The site on YdgT, a transcription modulator from Enterobacteriaceae, posed a problem of mixed chemistry. Its helices set aliphatic and aromatic side chains among acids and bases, close to the end of the chain, so a binder had to cover greasy surface without stranding charged groups away from water. All structures and outcomes described here were computed, and none rested on a measurement of affinity.

The target sequence was: MTVLDYLLKFRKVSSLDNLEKLYDHLNYSLTNTEELINMYRAADHRRAELVSGGRLYDVGQVPKSVWRFVQ

The starting nanobody was: QVQLVESGGGLVQAGGSLRLSCAASGSISSINWMGWYRQAPGKERELVAAISIYYGLIYYADSVKGRFTISRDNAKNTVYLQMNSLKPEDTAVYYCAASEYFSTFHYWGQGTQVTVSS

Predicted starting complex, target first:
Amino acid sequence: MTVLDYLLKFRKVSSLDNLEKLYDHLNYSLTNTEELINMYRAADHRRAELVSGGRLYDVGQVPKSVWRFVQ
Amino acid sequence: QVQLVESGGGLVQAGGSLRLSCAASGSISSINWMGWYRQAPGKERELVAAISIYYGLIYYADSVKGRFTISRDNAKNTVYLQMNSLKPEDTAVYYCAASEYFSTFHYWGQGTQVTVSS
Repeated sequence: MTVLDYLLKFRKVSSLDNLEKLYDHLNYSLTNTEELINMYRAADHRRAELVSGGRLYDVGQVPKSVWRFVQ
Repeated sequence: QVQLVESGGGLVQAGGSLRLSCAASGSISSINWMGWYRQAPGKERELVAAISIYYGLIYYADSVKGRFTISRDNAKNTVYLQMNSLKPEDTAVYYCAASEYFSTFHYWGQGTQVTVSS
């Protein structure tokens, strides 16, 4: 699965709490490093969207100013 | 606050080796990822290698797989980058970086120059 494929899964939830539950499930169940890295990038991207009021960004297009709020 | 102090850069001939060190101090309990970026003249900064503190997962860029090894000394909060079989294309300023998340690094070292001569 690509970064976009994981992002579409994470976009099915609308809160950080539910994002972290889905993230924890995937982090436990995935064993392949490439899949884990793609999943991590997608989860971080979705965290950025949620902290900016749910605004959607294309992969690779999250502004630098938004990333500083992802803690 | 997190402070990162790099060491170990220098000048080396192609085929040679260098070992970079990065010591982390301060409020490090929230740090999950430590790693190395590099920036060559006229190029964008790129992630070279990273290690997860909590998961033990290691990432390498394709350009360095098999030549570079990232490792961590838990007791010293120090990360190392062993660079073997160095090529002129590895010439760059190398930055230690740290973060909670893989996709955005919030803490940066000052950088150390690595120069590989042919």

Numbering ran sequentially along each chain, with no antibody scheme. In the starting model, CDR1 and CDR2 lay against the target's T33, L36, I37 and Y40, while CDR3 stretched from the target's I37 past D44 to its C-terminal Q71. Each mutant was made from, and compared with, the current lead, which at first was this nanobody.

Substituting S to R at position 103 was predicted to destabilize the complex severely. This CDR3 serine had hydrogen-bonded to the target's D44 through both backbone and side chain, and had nestled against D44 and W67. The mutant could not be placed reliably on the target, perhaps because arginine was too long for that niche, and it was dropped.

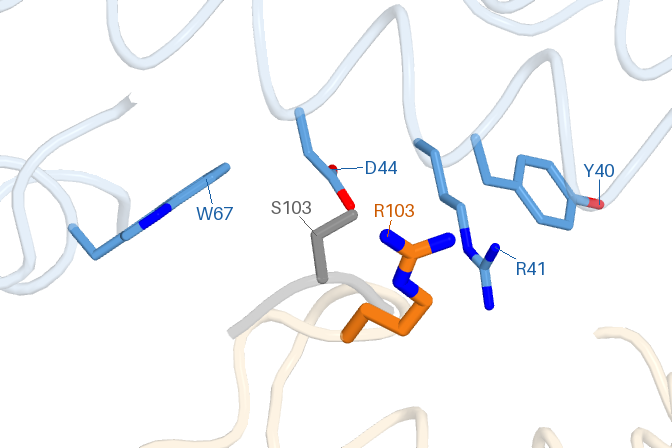
S to R at position 103, laid onto the earlier pose, with the old side chain gray, the new one orange, and target residues Y40, R41, D44 and W67 blue. Only one of the repeated predictions is pictured each time, with dashes for its possible hydrogen bonds; the text goes by what most predictions agree on, which may be fewer bonds.

With E to K at position 100, the prediction was a large stabilization, and this mutant became the current lead. Either side chain only grazed the target's Q71, and the binder's Y55 lost its hydrogen bond to target Y23 and its packing against Y40, so direct contacts did not explain the gain. A positive charge may have suited the neighbourhood of the target's D44 and terminal carboxylate better than a negative one.

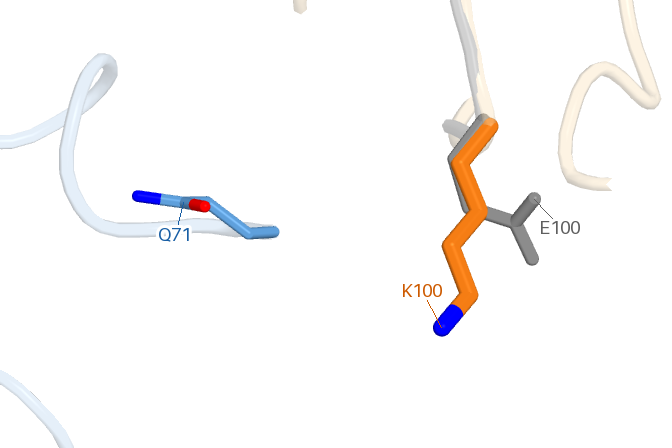
E to K at position 100, beside target Q71.

Changing K to I at position 100 was predicted to destabilize the complex. Isoleucine brushed the target's Q71 as lightly as lysine had, which fitted the idea that charge mattered more here than packing. Lysine stayed.

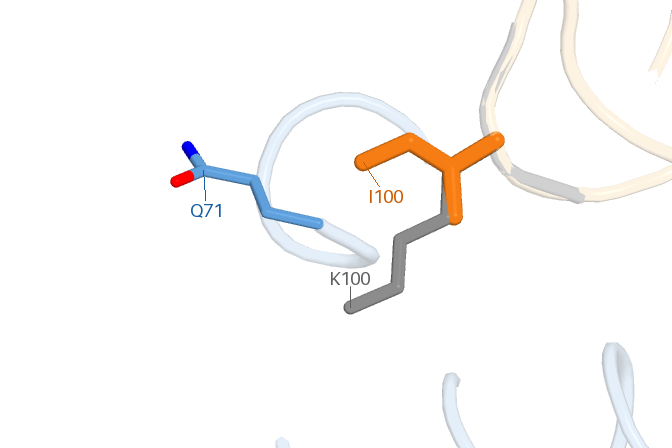
K to I at position 100, beside target Q71.

A double mutant, S to P at position 103 with T to V at position 104, was strongly destabilizing in the prediction and was discarded. The serine had bonded to target D44 and the threonine had rested on target W67 and V70, but the mutant had no dependable binding geometry. Proline lacks both the hydroxyl and the backbone NH of serine, a plausible cause, although the valine's share could not be separated.

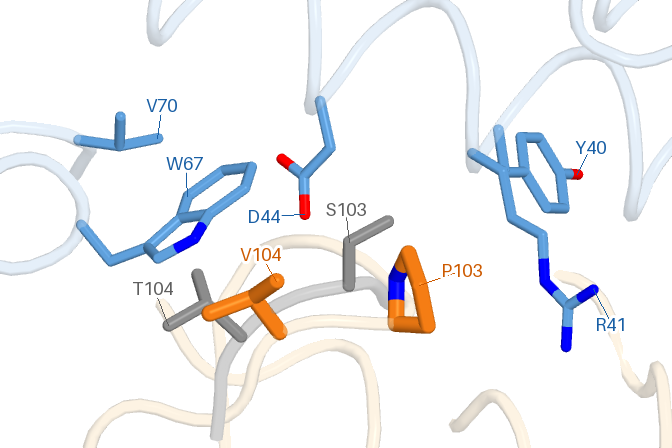
S to P at position 103 and T to V at position 104, with target D44, W67 and V70.

In CDR2, L to M at position 57 was predicted to destabilize the complex, so leucine remained. Methionine covered the same target residues, T33, L36 and Y40. The contacts gave no reason for the loss, though a more flexible chain might have cost more to hold still.

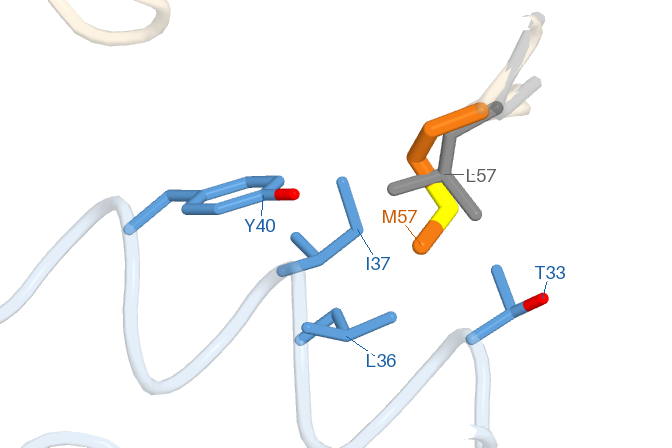
L to M at position 57, among target T33, L36, I37 and Y40.

Combining Y to N at position 101 with S to H at position 103 brought a large predicted destabilization, and neither was kept. The tyrosine had lain across the target's D44, R47, V70 and Q71, and the serine had bonded to D44. No trustworthy arrangement emerged for the mutant, and either the lost ring or crowding at 103 could have been responsible.

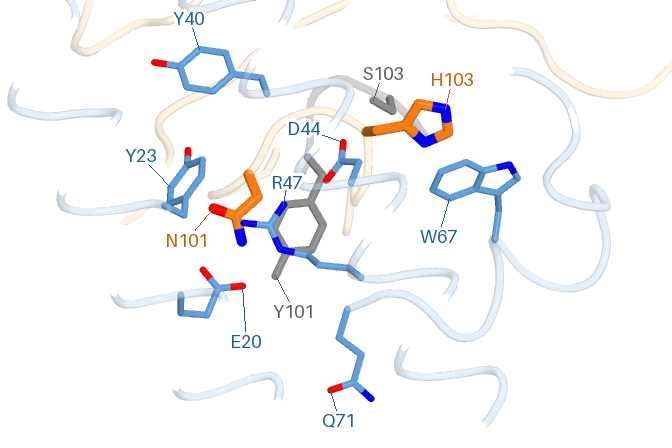
Y to N at position 101 and S to H at position 103, with target D44, R47, W67 and Q71.

The pairing of L to V at position 57 and T to Y at position 104 was predicted to stabilize the complex, and both entered the current lead. The shorter valine kept contact with target Y40 but let go of T33 and L36, while tyrosine kept target W67 and gave up V70. An aromatic ring against tryptophan was a reasonable source of the gain, but neither substitution was tested alone.

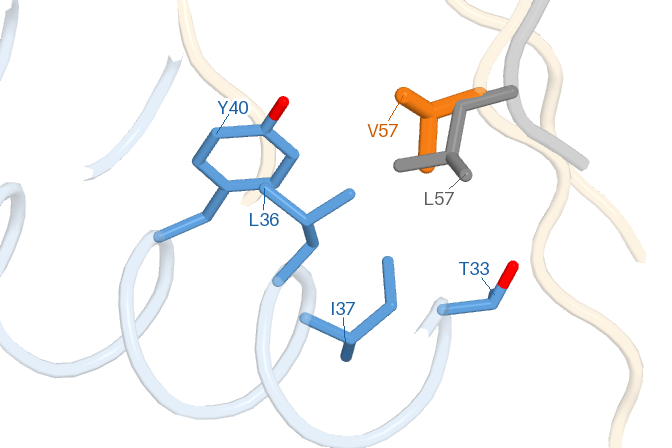
L to V at position 57, with target T33, L36, I37 and Y40.

Predicted stability was essentially unchanged by H to P at position 106, which was not adopted. Histidine had leaned on the target's Q71, whereas proline found no lasting partner, and the binder's V57 picked up target L36. The histidine contact therefore seemed dispensable or easily offset.

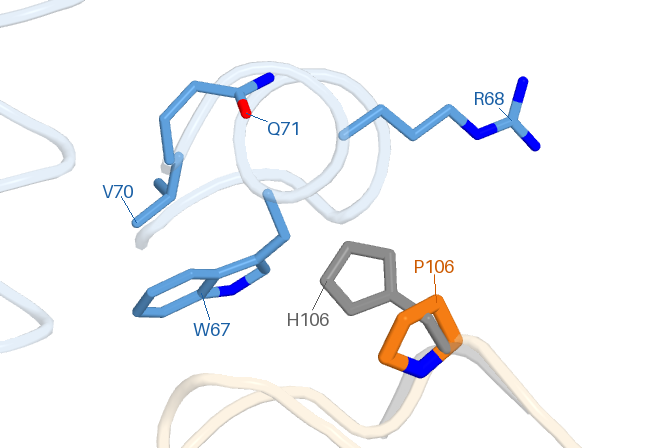
H to P at position 106, near target W67, R68, V70 and Q71.

The Y to F substitution at position 101 was predicted to be neutral. Phenylalanine preserved the packing against target R47, V70 and Q71 and added D44, while the binder's H106 gained a hydrogen bond to the backbone of target W67. The hydroxyl apparently contributed little, but the current lead kept its tyrosine.

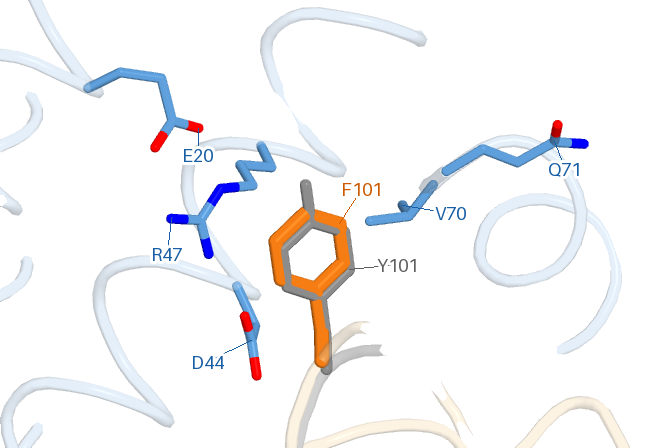
Y to F at position 101, with target D44, R47, V70 and Q71.

Going from V to D at position 57 was predicted to destabilize the complex greatly, and valine was retained. Aspartate traded packing against the target's Y40 for a hydrogen bond to it. That bond probably could not repay the cost of stripping water from a carboxylate beside the target's hydrophobic L36 and I37.

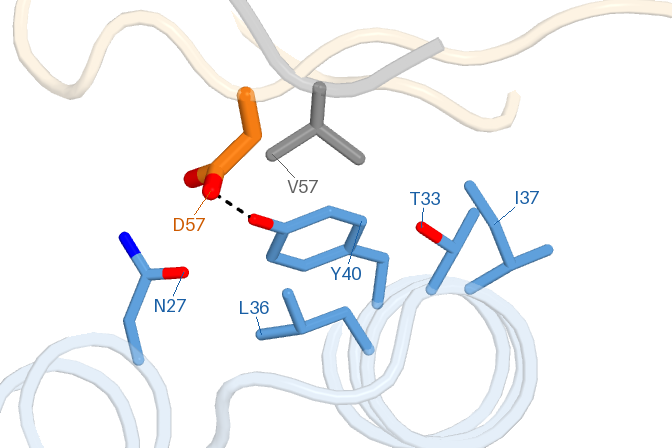
V to D at position 57, near target L36, I37 and Y40.

For Y to D at position 101, the prediction was a destabilized complex, and the mutant was set aside. Aspartate formed a salt bridge with target R47, but it pressed against the like-charged D44 and lost V70 and Q71. Repulsion and the missing ring presumably outweighed both the bridge and the new contacts elsewhere, where the binder's Y55 reached target Y23 and D24 and its V57 reached L36.

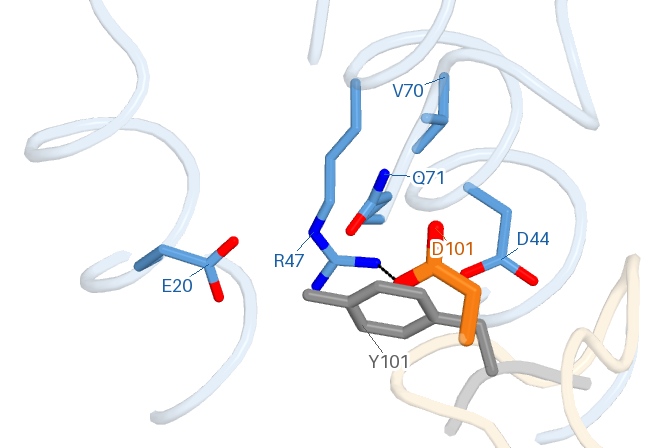
Y to D at position 101, with target D44, R47, V70 and Q71.

The mutant carrying Y to G at position 101 was predicted to be sharply destabilized in its complex and went no further. Glycine only skimmed target D44, abandoning R47, V70 and Q71, and new contacts from the binder's Y55 to target Y23 and D24 did not rescue it. Read alongside phenylalanine and aspartate, this suggested that the position needed a ring's broad surface.

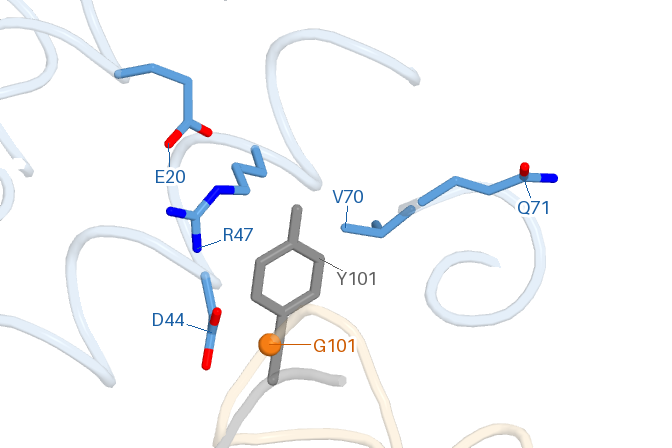
Y to G at position 101, with target D44, R47, V70 and Q71.

Substituting F to I at position 102 made no appreciable difference to predicted stability, and phenylalanine stayed. The ring's packing against target I37 and R41 disappeared, but the backbone hydrogen bond to D44 survived. Neighbours may have compensated, since the binder's W33 and V57 now touched I37 and its Y101 bonded to the backbone of target Q71.

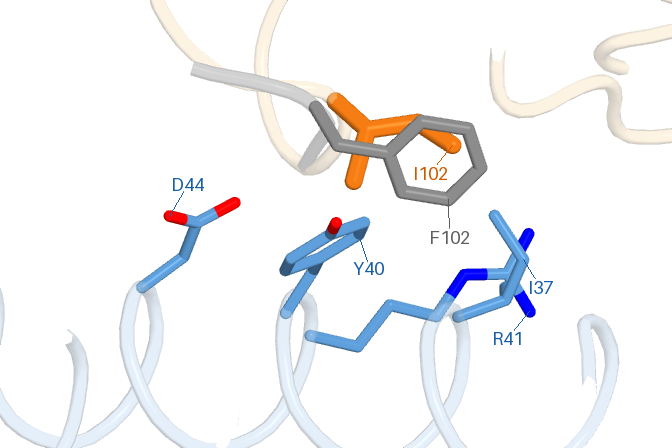
F to I at position 102, with target I37, Y40, R41 and D44.

F to L at position 102 was predicted neither to stabilize nor to destabilize the complex, leaving the current lead in place. Leucine lost target R41 but held I37 and the backbone bond to D44, and the binder's V57 and Y101 made the same gains as with isoleucine. The backbone bond seemed to matter more than the exact shape of the hydrophobic side chain.

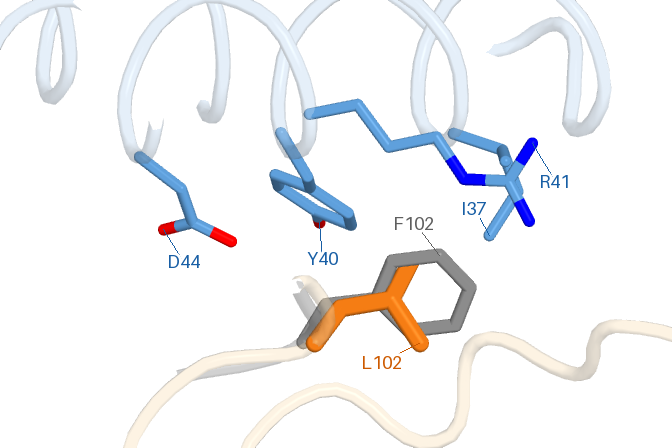
F to L at position 102, with target I37, Y40, R41 and D44.

Back in CDR2, Y to N at position 55 was predicted to stabilize the complex and was carried forward. By then the tyrosine made only glancing contact with target N27, whereas asparagine hydrogen-bonded to target Y40. The likely benefit was the exchange of a bulky, underused ring for a compact amide with a polar partner in reach.

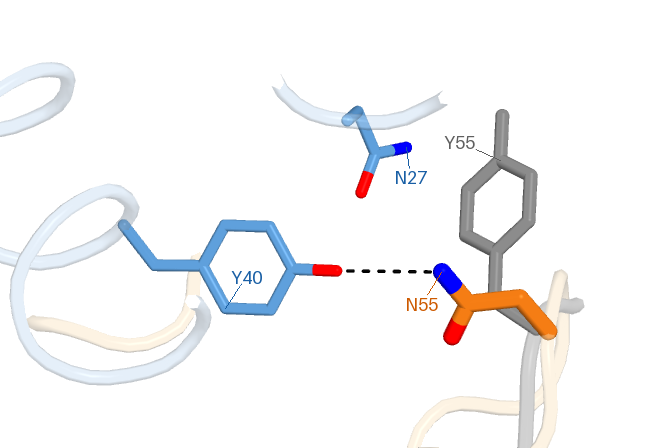
Y to N at position 55, with target N27 and Y40.

Together, I to R at position 58 and F to Y at position 102 were predicted to destabilize the complex, and both were rejected. Residue 58 remained at the fringe of target T33, and tyrosine reproduced phenylalanine's contacts with target I37, R41 and D44. The binder's H106 lost a hydrogen bond to target Q71, but nothing tied the outcome to either substitution in particular.

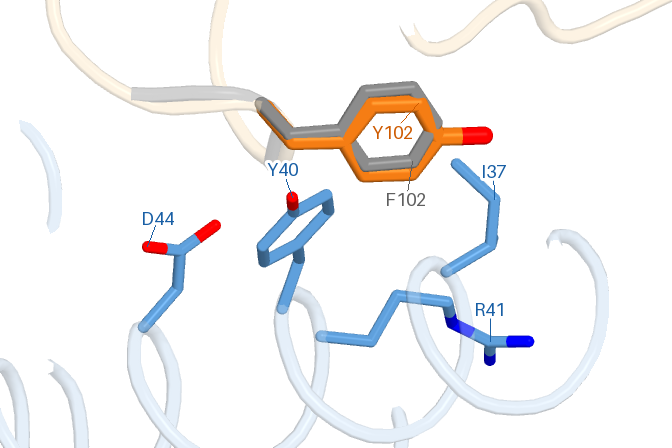
F to Y at position 102, with target I37, Y40, R41 and D44.

A mutant with Y to S at position 59 and Y to A at position 104 left predicted stability about level and was not taken up. Serine still touched target I37, and alanine met V70 in place of W67. The binder's V57 gained I37 and its H106 bonded to the V70 backbone, while its Y101 slipped off target D44. Neither replaced ring looked essential, which cautioned against crediting the earlier gain to Y104 alone.

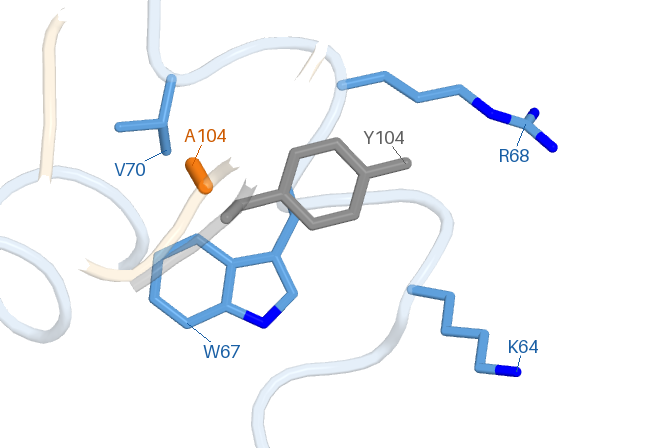
Y to A at position 104, near target K64, W67, R68 and V70.

Changing S to K at position 103 produced a large predicted destabilization, so serine stayed. Lysine kept the backbone bond to target D44 and lay against R41, D44 and W67, but the side-chain hydrogen bond was gone. The binder's Y101 also lost D44 and its H106 lost Q71, although its V57 and Y104 gained target I37 and R68, respectively. As with arginine, an opposite charge near D44 seemed a poor substitute for a small, well-placed hydroxyl.

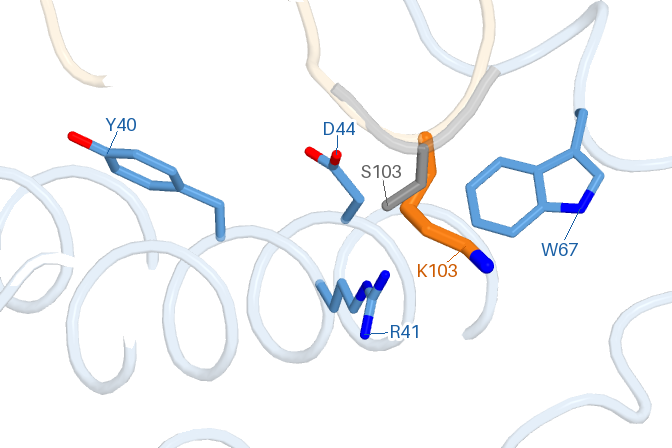
S to K at position 103, with target Y40, R41, D44 and W67.

The best design overall carried Y to N at position 55, L to V at position 57, E to K at position 100 and T to Y at position 104. Its interface was modelled with confidence, and its complex was predicted to be far more stable than the starting one.

Its sequence was: QVQLVESGGGLVQAGGSLRLSCAASGSISSINWMGWYRQAPGKERELVAAISIYNGVIYYADSVKGRFTISRDNAKNTVYLQMNSLKPEDTAVYYCAASKYFSYFHYWGQGTQVTVSS

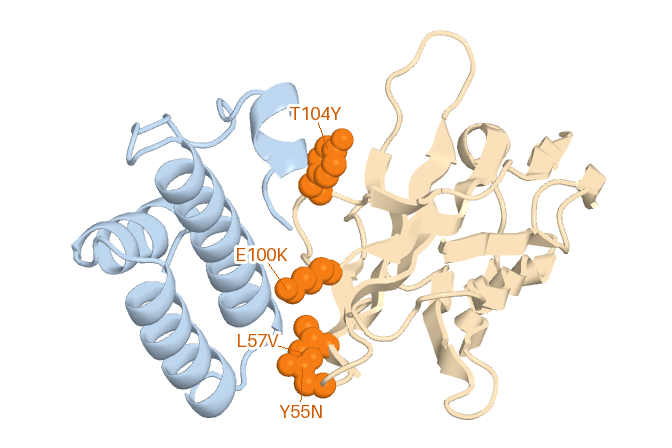
The whole final complex, with the target pale blue, the binder pale orange and the side chains that differ from the start as orange spheres.

What the predictions favored was a CDR3 built around the target's D44, with backbone hydrogen bonds from binder positions 102 and 103 and a serine hydroxyl at 103. They favored an aromatic ring at 101, either tyrosine or phenylalanine, across target R47, V70 and Q71, and lysine over glutamate or isoleucine at 100. Binder position 102 accepted phenylalanine, leucine or isoleucine, and positions 59, 104 and 106 appeared tolerant. Around the target's Y40, the preferred arrangement was a small hydrogen-bonding amide at binder position 55 and a branched hydrophobic residue at 57, alongside the binder's W33, which was never varied. The things to avoid were long side chains at 103, loss of the ring at 101, and acidic residues at 57, 100 or 101, even where they offered a new hydrogen bond or salt bridge.